Substitutions in a nanobody designed against a dTTP/UTP pyrophosphatase

The starting design is a 120-residue nanobody (VHH) modelled against a dTTP/UTP pyrophosphatase from Flavobacteriaceae.

Target sequence: MHHKEFEHFDVVLASGSPRRQELLRAMGIPHRVEVRTIEENYPSELKGHEITDFLAHKKAEAFDALQSNQIVITSDTIVWFEGRPVEKPRDRNHALAMLESLSGTMHEVFTSVCFKTRNETKIVHDCTKVWIEQQSSQELEYYVDHFHPMDKAGSYGIQDFFGYIAVSRIEGCYYNVMGLPTRLVYQNLVSLVKGPAKE

Starting nanobody: QVQLQESGGGLVQAGGSLRLSCAASGSISSSTGMGWYRQAPGKEREQVAGILSNVITMYADSVKGRFTISRDNDTVYLQMNSLKPEDTAVYYCAADAQGGYVGGPNSYYWGQGTQVTVSS

Backbone model:
């Protein structure tokens, strides 16, 4: 454990996402997983990071009466394209249609992270722009049929075959696209366990 | 650089009301989180209320239903109703120091504080 201050904290990752769990583990942050289910609706007027901010906060509200050493981490991620969120595909044809729409263009990925302690709730967000080179229908069919990206918003994972062959550029945090803006999370957690910076 | 100036503190009897204001100087984005913290003698500073994007409001459990945070451009307000002696503290305005992230998660611009005293 690089920062020994973590020994005194109960860091709770409130996410069922295997990707977020693995990223936090790889960052060397000792934690436990505890998920509390919430209804993931949000006001229809919210756009971009407002949606993920709202949902991350709503997830954190499910945790109350925190002990003084507890830090609860909640998160929410969306793919944002042409003024709308792009969800997980319903079926193969929907996945192909999503990938065709993202092909040859740029989209944004927003992830918000909420840090809740006894004394405060703080929400941060990150945005990563992702450019996808134009793909043929044959290439998209191969990807969907062999890599099964049905559990991913936008029907792709940047960390898999599609990222290797179709993503030409990103602006921002790579891990934000996977669902956790790791630099931002690390800095926030270290600051919380060490306390406010001295003058 | 952002400077924050609080006003509206004072002495009030239990059950009374106060309205705190915090005016920000300098450039603040509408997406910048702002809020109110308080610190009583011998206690840790705690978040009282926060507001993000004028859509998300957050409140300490001890003040839910009694306090209301609101924001008009670069000014954030805290309406405090049904005040209790336990609300006695120095109240600090805070603005998140991001626009891109600057420093750690507790990197806020802070006001100098305004005293709120609630007599029994």
């Amino acid at each position: 454990m690089h920062h020994k201050e973590f020994e005194h904290f109960d860091v709770v990752l409130a996410s069922g996402s295997p990707r977020r769990q693995e990223l936090l583990r790889a960052m060397g942050i000792p934690h436990r997983v505890e998920v509390r289910t919430i209804e993931e609706n949000y006001p229809s007027e919210l756009k971009g990071h407002e949606i993920t901010d709202f949902l991350a906060h709503k997830k954190a509200e499910a945790f109350d009466a925190l002990q003084s050493n507890q830090i609860v981490i909640t998160s929410d991620t969306i793919v944002w394209f042409e003024g709308r969120p792009v969800e997980k595909p319903r079926d193969r044809n929907h996945a192909l249609a999503m990938l065709e729409s993202l092909s040859g263009t740029m989209h944004e990925v927003f992830t918000s992270v909420c840090f809740k302690t006894r004394n405060e709730t703080k929400i941060v967000h990150d945005c990563t722009k992702v450019w996808i080179e134009q793909q043929s229908s044959q290439e998209l069919e191969y990807y969907v049929d062999h890599f099964h990206p049905m559990d991913k918003a936008g029907s792709y994972g940047i960390q898999d075959f599609f990222g290797y062959i179709a993503v030409s550029r990103i602006e921002g945090c790579y891990y934000n696209v996977m669902g956790l803006p790791t630099r931002l999370v690390y800095q926030n957690l270290v600051s919380l366990v060490k306390g406010p910076a001295k003058e | 650089q952002v400077q924050l100036q609080e006003s509206g503190g004072g002495l009030v009897q239990a059950g009374g009301s106060l309205r705190l204001s915090c005016a920000a100087s300098g450039s603040i984005s509408s997406s910048t989180g702002m809020g109110w913290y308080r610190q009583a003698p011998g206690k840790e500073r705690e978040q009282v209320a926060g507001i993000l994007s004028n859509v998300i409001t957050m409140y300490a459990d001890s003040v839910k239903g009694r306090f209301t945070i609101s924001r008009d451009n670069d000014t954030v307000y805290l309406q405090m109703n049904s005040l209790k002696p336990e609300d006695t503290a120095v109240y600090y305005c805070a603005a998140d120091a991001q626009g891109g992230y600057v420093g750690g998660p507790n990197s806020y611009y802070w006001g100098q504080g305004t005293q709120v005293t609630v007599s029994s």

Numbering is sequential along each chain, not by an antibody scheme. All structures and effects on binding are computed from a predicted interface rather than measured.

The nanobody sits across a target strand (E120 to H125) and nearby helices. Its framework residues Y37, E44 and Q47 hydrogen-bond to the target's N119 to T121 segment. In CDR2, L52, I56 and M58 cover a patch formed by target D53, F54, H57, T121 and I123, while V55 meets target L46. In CDR3, Y101 and P105 rest on the helix carrying target L184, Q187 and S191. Each mutant is built on and compared with the baseline, the best design up to that point.

1. Relative to the baseline, L52→Y/I56→Y makes the predicted interaction much weaker. These CDR2 residues originally lie against target D53 and I123 (L52) and D53, F54 and H57 (I56). The mutant cannot be placed reliably. The aromatic rings may be too large for the patch, though neither substitution can be blamed individually.

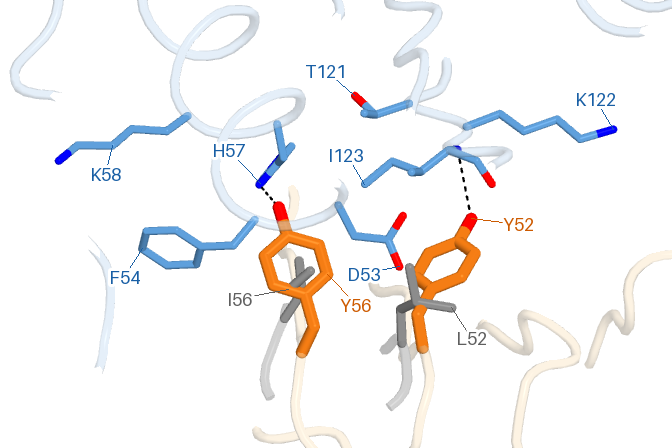
L52→Y/I56→Y near target D53, F54, H57 and I123, with old side chains in gray, new ones in orange and target residues in blue. These views use one predicted model apiece and draw its polar contacts as dashes; the discussion ignores those that don't recur across predictions.

2. Carrying L52→D, the nanobody is severely impaired in predicted binding and has no dependable pose. Aspartate shortens the nonpolar side chain that met target I123 and would put a negative charge beside target D53. Lost packing and repulsion are both plausible causes.

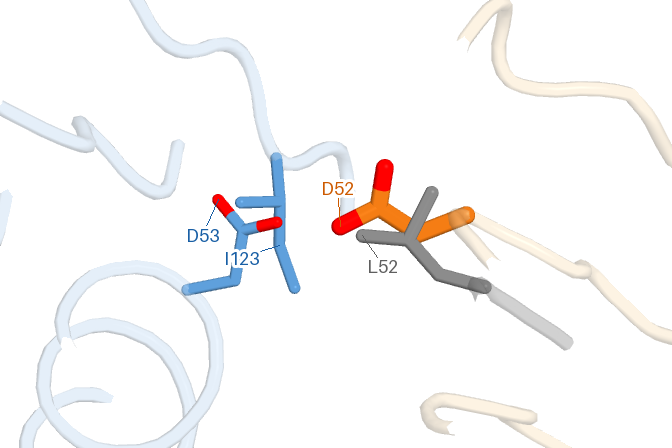
L52→D with target D53 and I123.

3. The M58→S mutant should bind far less avidly than the baseline. In CDR2, methionine bridges target H57 on the helix and T121 and I123 on the strand. Serine is probably too short and polar to fill that space, and the mutant's position is uncertain.

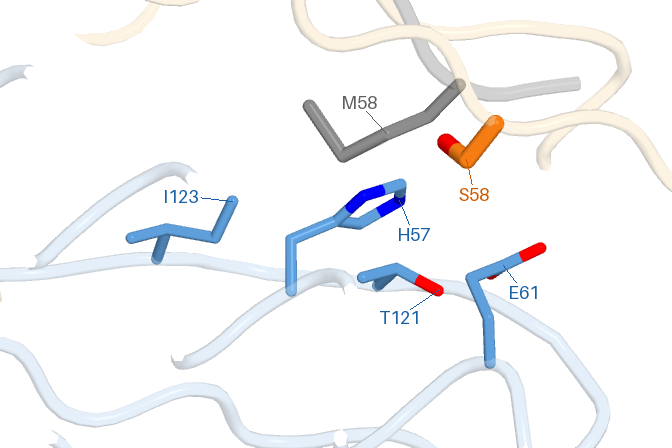
M58→S with target H57, T121 and I123.

4. S31→T/G100→Q strengthens the predicted interaction. In CDR1, serine only grazes target H49, whereas threonine, with its extra methyl group, settles against it. Position 100 in CDR3 makes no consistent target contact before or after. The pose shifts, and the nanobody's P105 gains a backbone hydrogen bond to target S191. The credit cannot be divided, and both substitutions enter the baseline.

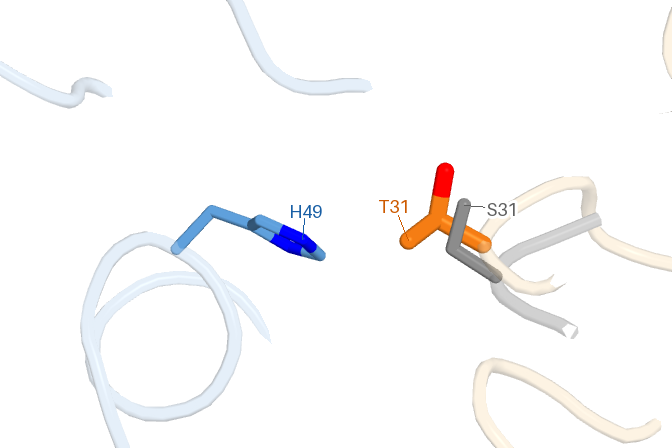
S31→T with target H49.

5. With G33→Q, the nanobody is improved in modelled binding. This CDR1 glycine has no persistent contact, but glutamine reaches the target strand, hydrogen-bonding to the backbone of T121 and I123 and lying against K122. Its amide can both donate and accept hydrogen bonds, which likely suits the exposed backbone. Nanobody V55 and D96 also gain packing with target E50 and K122, respectively. Q33 is carried forward.

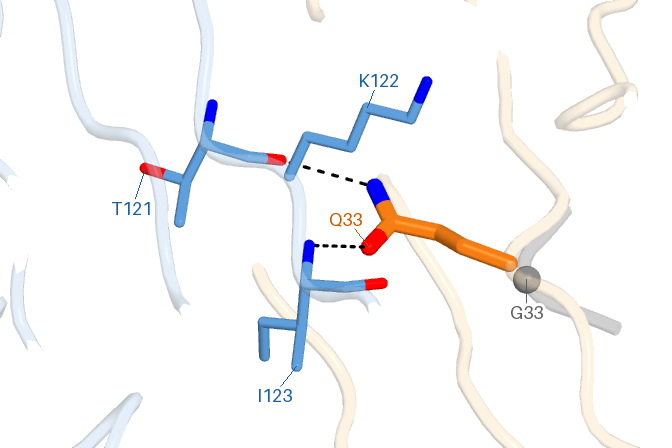
G33→Q with target T121, K122 and I123.

6. The S53→L/I56→L mutant is expected to bind far less avidly than the baseline. In CDR2, position 53 exchanges a light touch on target H49 for contact with E50. Position 56 keeps target H57 but trades D53 and I123 for F54. The pose moves, separating nanobody V55 from target L46 and E50 and breaking the bond from P105 to target S191. This displacement may explain the loss, but it cannot be assigned to either leucine.

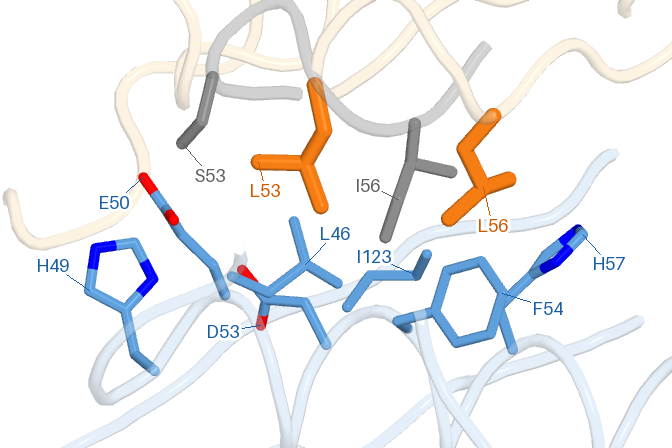
S53→L/I56→L with target H49, E50, D53, F54, H57 and I123.

7. The reversion T31→S makes the predicted interaction neither stronger nor weaker. Packing with target H49 gives way to glancing contact with H49 and H125, and nanobody S107 loses a hydrogen bond to target K122. The threonine methyl therefore seems dispensable in this background, which leaves the gain in mutant 4 without a clear source. The baseline keeps T31.

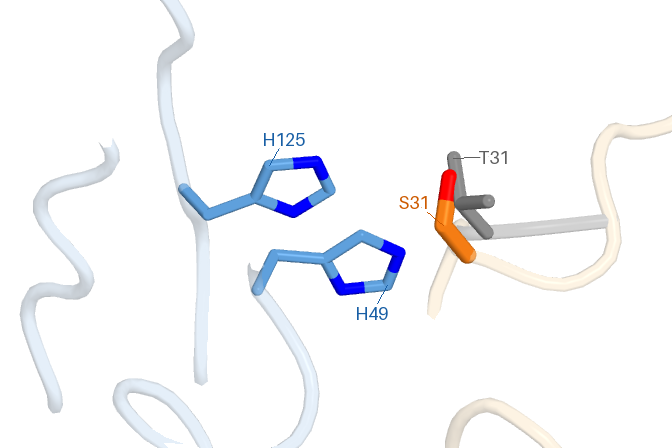
T31→S with target H49 and H125.

8. Carrying D96→N/Y108→W in CDR3, the nanobody is impaired in computed binding. D96 forms a salt bridge with target K122, while Y108 lies against that lysine and hydrogen-bonds to target E120. Neutral asparagine and tryptophan, which lacks the hydroxyl, only brush the strand. Nanobody Q98 gains a hydrogen bond to the backbone of target H125, but Q33, V55 and P105 lose contacts. A looser hold around target K122 is the likely cause, with each substitution's share unknown.

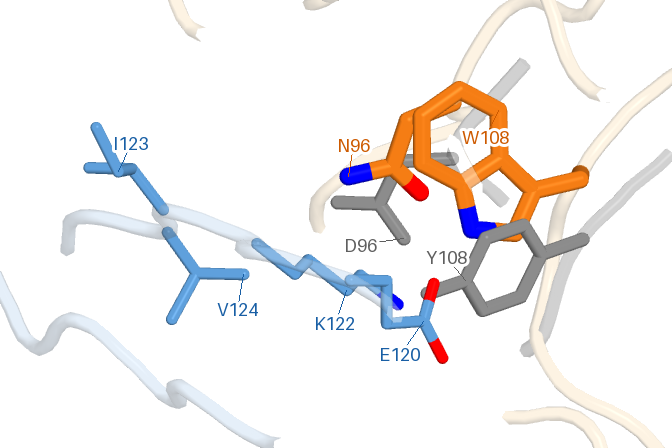
D96→N/Y108→W with target E120, K122, I123 and V124.

9. The S53→R/I56→P mutant should bind about as avidly as the baseline. Arginine replaces a marginal contact at target H49 with a salt bridge to E50. Proline meets target F54 and H57, giving up isoleucine's contacts with D53 and I123. Nanobody N54 takes over target L46 and E50 from V55 and hydrogen-bonds to E50. Gains and losses may cancel, and neither substitution is kept.

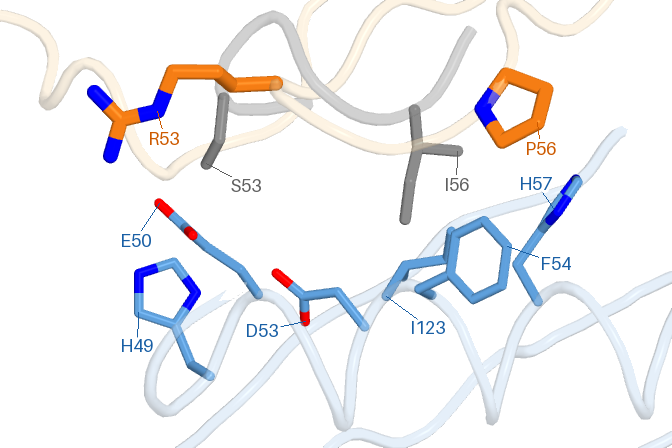
S53→R/I56→P with target H49, E50, D53, F54, H57 and I123.

10. Q33→W greatly weakens the predicted interaction. Tryptophan still lies along target T121, K122 and I123, but glutamine's hydrogen bonds to the backbone are gone. Since it also fares worse than the glutamine that improved on glycine, the site appears to reward polar pairing rather than bulk.

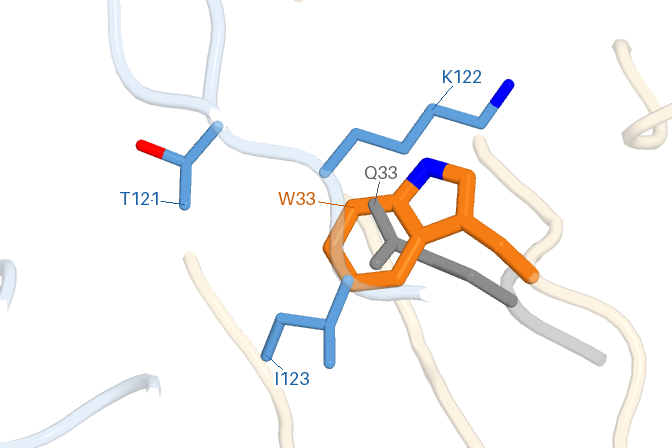
Q33→W with target T121, K122 and I123.

11. With L52→K, the nanobody is improved in predicted binding. Lysine preserves leucine's packing with target D53 and I123, extends it to V124, and adds a salt bridge to D53 and a hydrogen bond to H125. Its hydrocarbon stem seems to stand in for leucine while its tip complements the acid, consistent with the loss seen with aspartate here. The gain comes despite lost contacts from nanobody V55, P105 and S107 to target L46, K194 and K122, respectively. K52 joins the baseline.

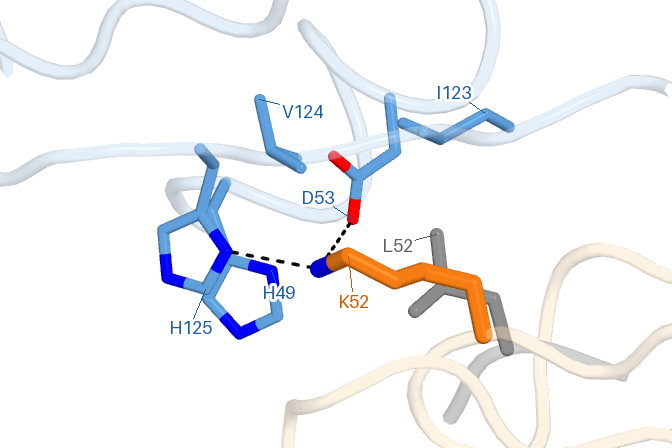
L52→K with target D53, I123, V124 and H125.

12. The S107→G mutant is expected to bind about as avidly as the baseline. This CDR3 position loses its hydrogen bond to target S191 but retains a backbone hydrogen bond to target K122, which needs no side chain. The hydroxyl apparently adds little. S107 stays.

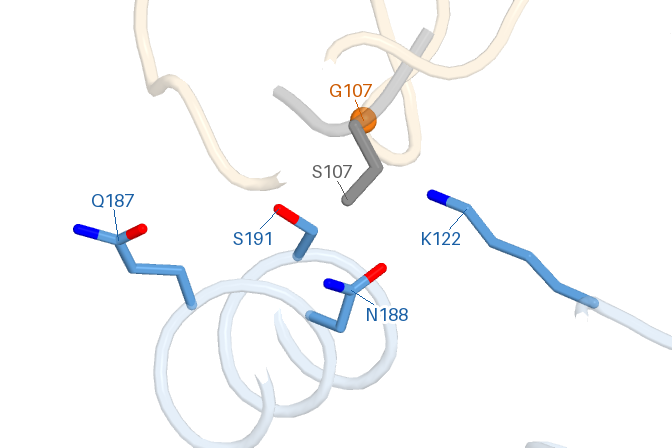
S107→G with target K122 and S191.

13. N106→E leaves the modelled interaction essentially unchanged. In CDR3, asparagine rests against target loop residue A197, whereas glutamate only skims S191 and forms no salt bridge. Nanobody P105 regains contact with target K194, and S107 a hydrogen bond to target K122, without net benefit. The substitution is not adopted.

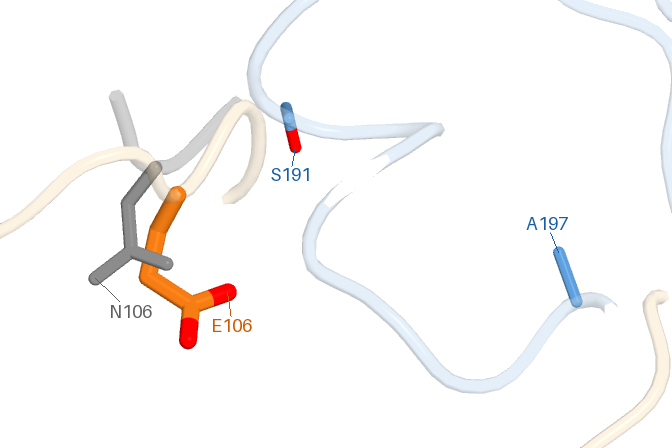
N106→E with target S191 and A197.

14. Carrying N106→A, the nanobody is about unchanged in predicted binding. Alanine also gives up target A197 and makes only faint contact with S191. With amide, acid and methyl side chains performing alike, this position seems peripheral. N106 remains.

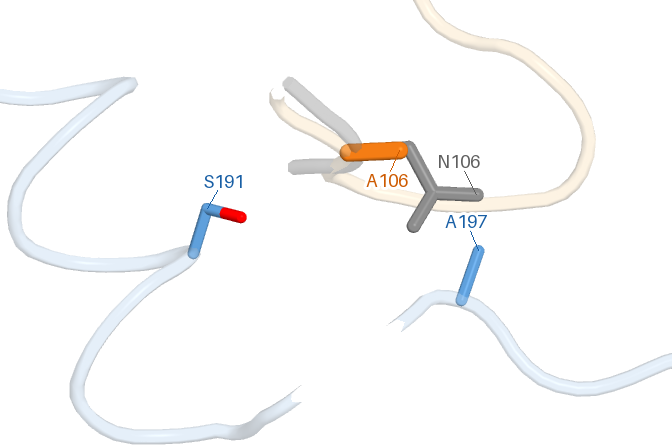
N106→A with target S191 and A197.

15. The D96→R mutant should bind far less avidly than the baseline, and no reliable pose emerges. Aspartate packs and pairs with target K122, and arginine would bring a larger, like-charged group to that lysine. Repulsion or crowding is the probable cause, in line with the smaller loss in mutant 8, where the charge is only neutralized. D96 is retained.

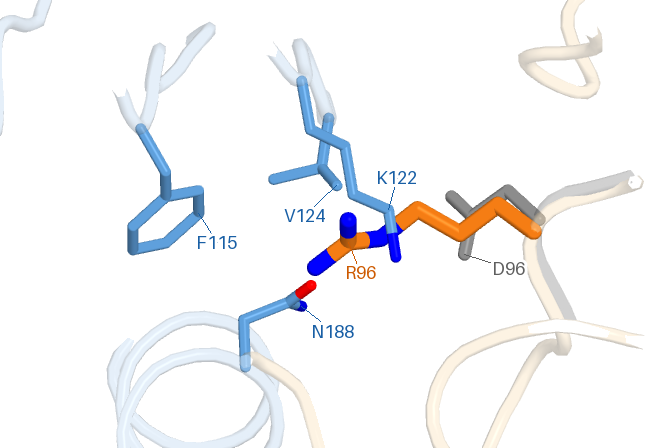
D96→R laid onto the earlier design's pose, with target F115, K122, V124 and N188.

The best design overall is mutant 11, which carries S31→T/G33→Q/L52→K/G100→Q. It is predicted to bind far better than the starting design, and its interface is modelled with confidence.

Final nanobody: QVQLQESGGGLVQAGGSLRLSCAASGSISSTTQMGWYRQAPGKEREQVAGIKSNVITMYADSVKGRFTISRDNDTVYLQMNSLKPEDTAVYYCAADAQGQYVGGPNSYYWGQGTQVTVSS

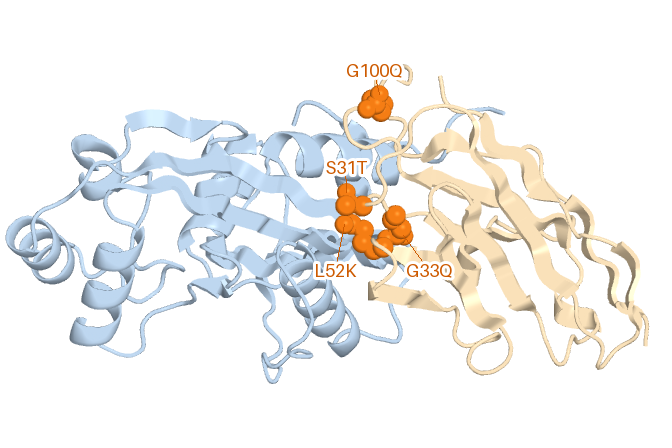
The whole final complex, with the target in pale blue, the nanobody in pale orange and side chains that differ from the start as orange spheres.

The predictions favor a binder that grips the target's E120 to H125 strand and the neighboring helix. On the strand, they favor glutamine at nanobody position 33 to pair with the backbone, and aspartate at 96 to pair with target K122. Y108 supports this region, though it is never varied alone, and framework residues Y37, E44 and Q47 supply hydrogen bonds whose importance is untested.

Between strand and helix, the preferred side chain at nanobody position 52 is lysine, long enough to pack against target I123 and charged to match D53. Position 58 appears to need a long nonpolar residue such as methionine. Isoleucine serves at 56, where proline is tolerated in combination with R53. Positions 31, 106 and 107 accept the substitutions tried with little predicted effect.

The predictions disfavor an acid at nanobody position 52, arginine at 96, tryptophan at 33 and shortening M58 to serine. They also weigh against the combinations Y52/Y56, L53/L56 and N96/W108.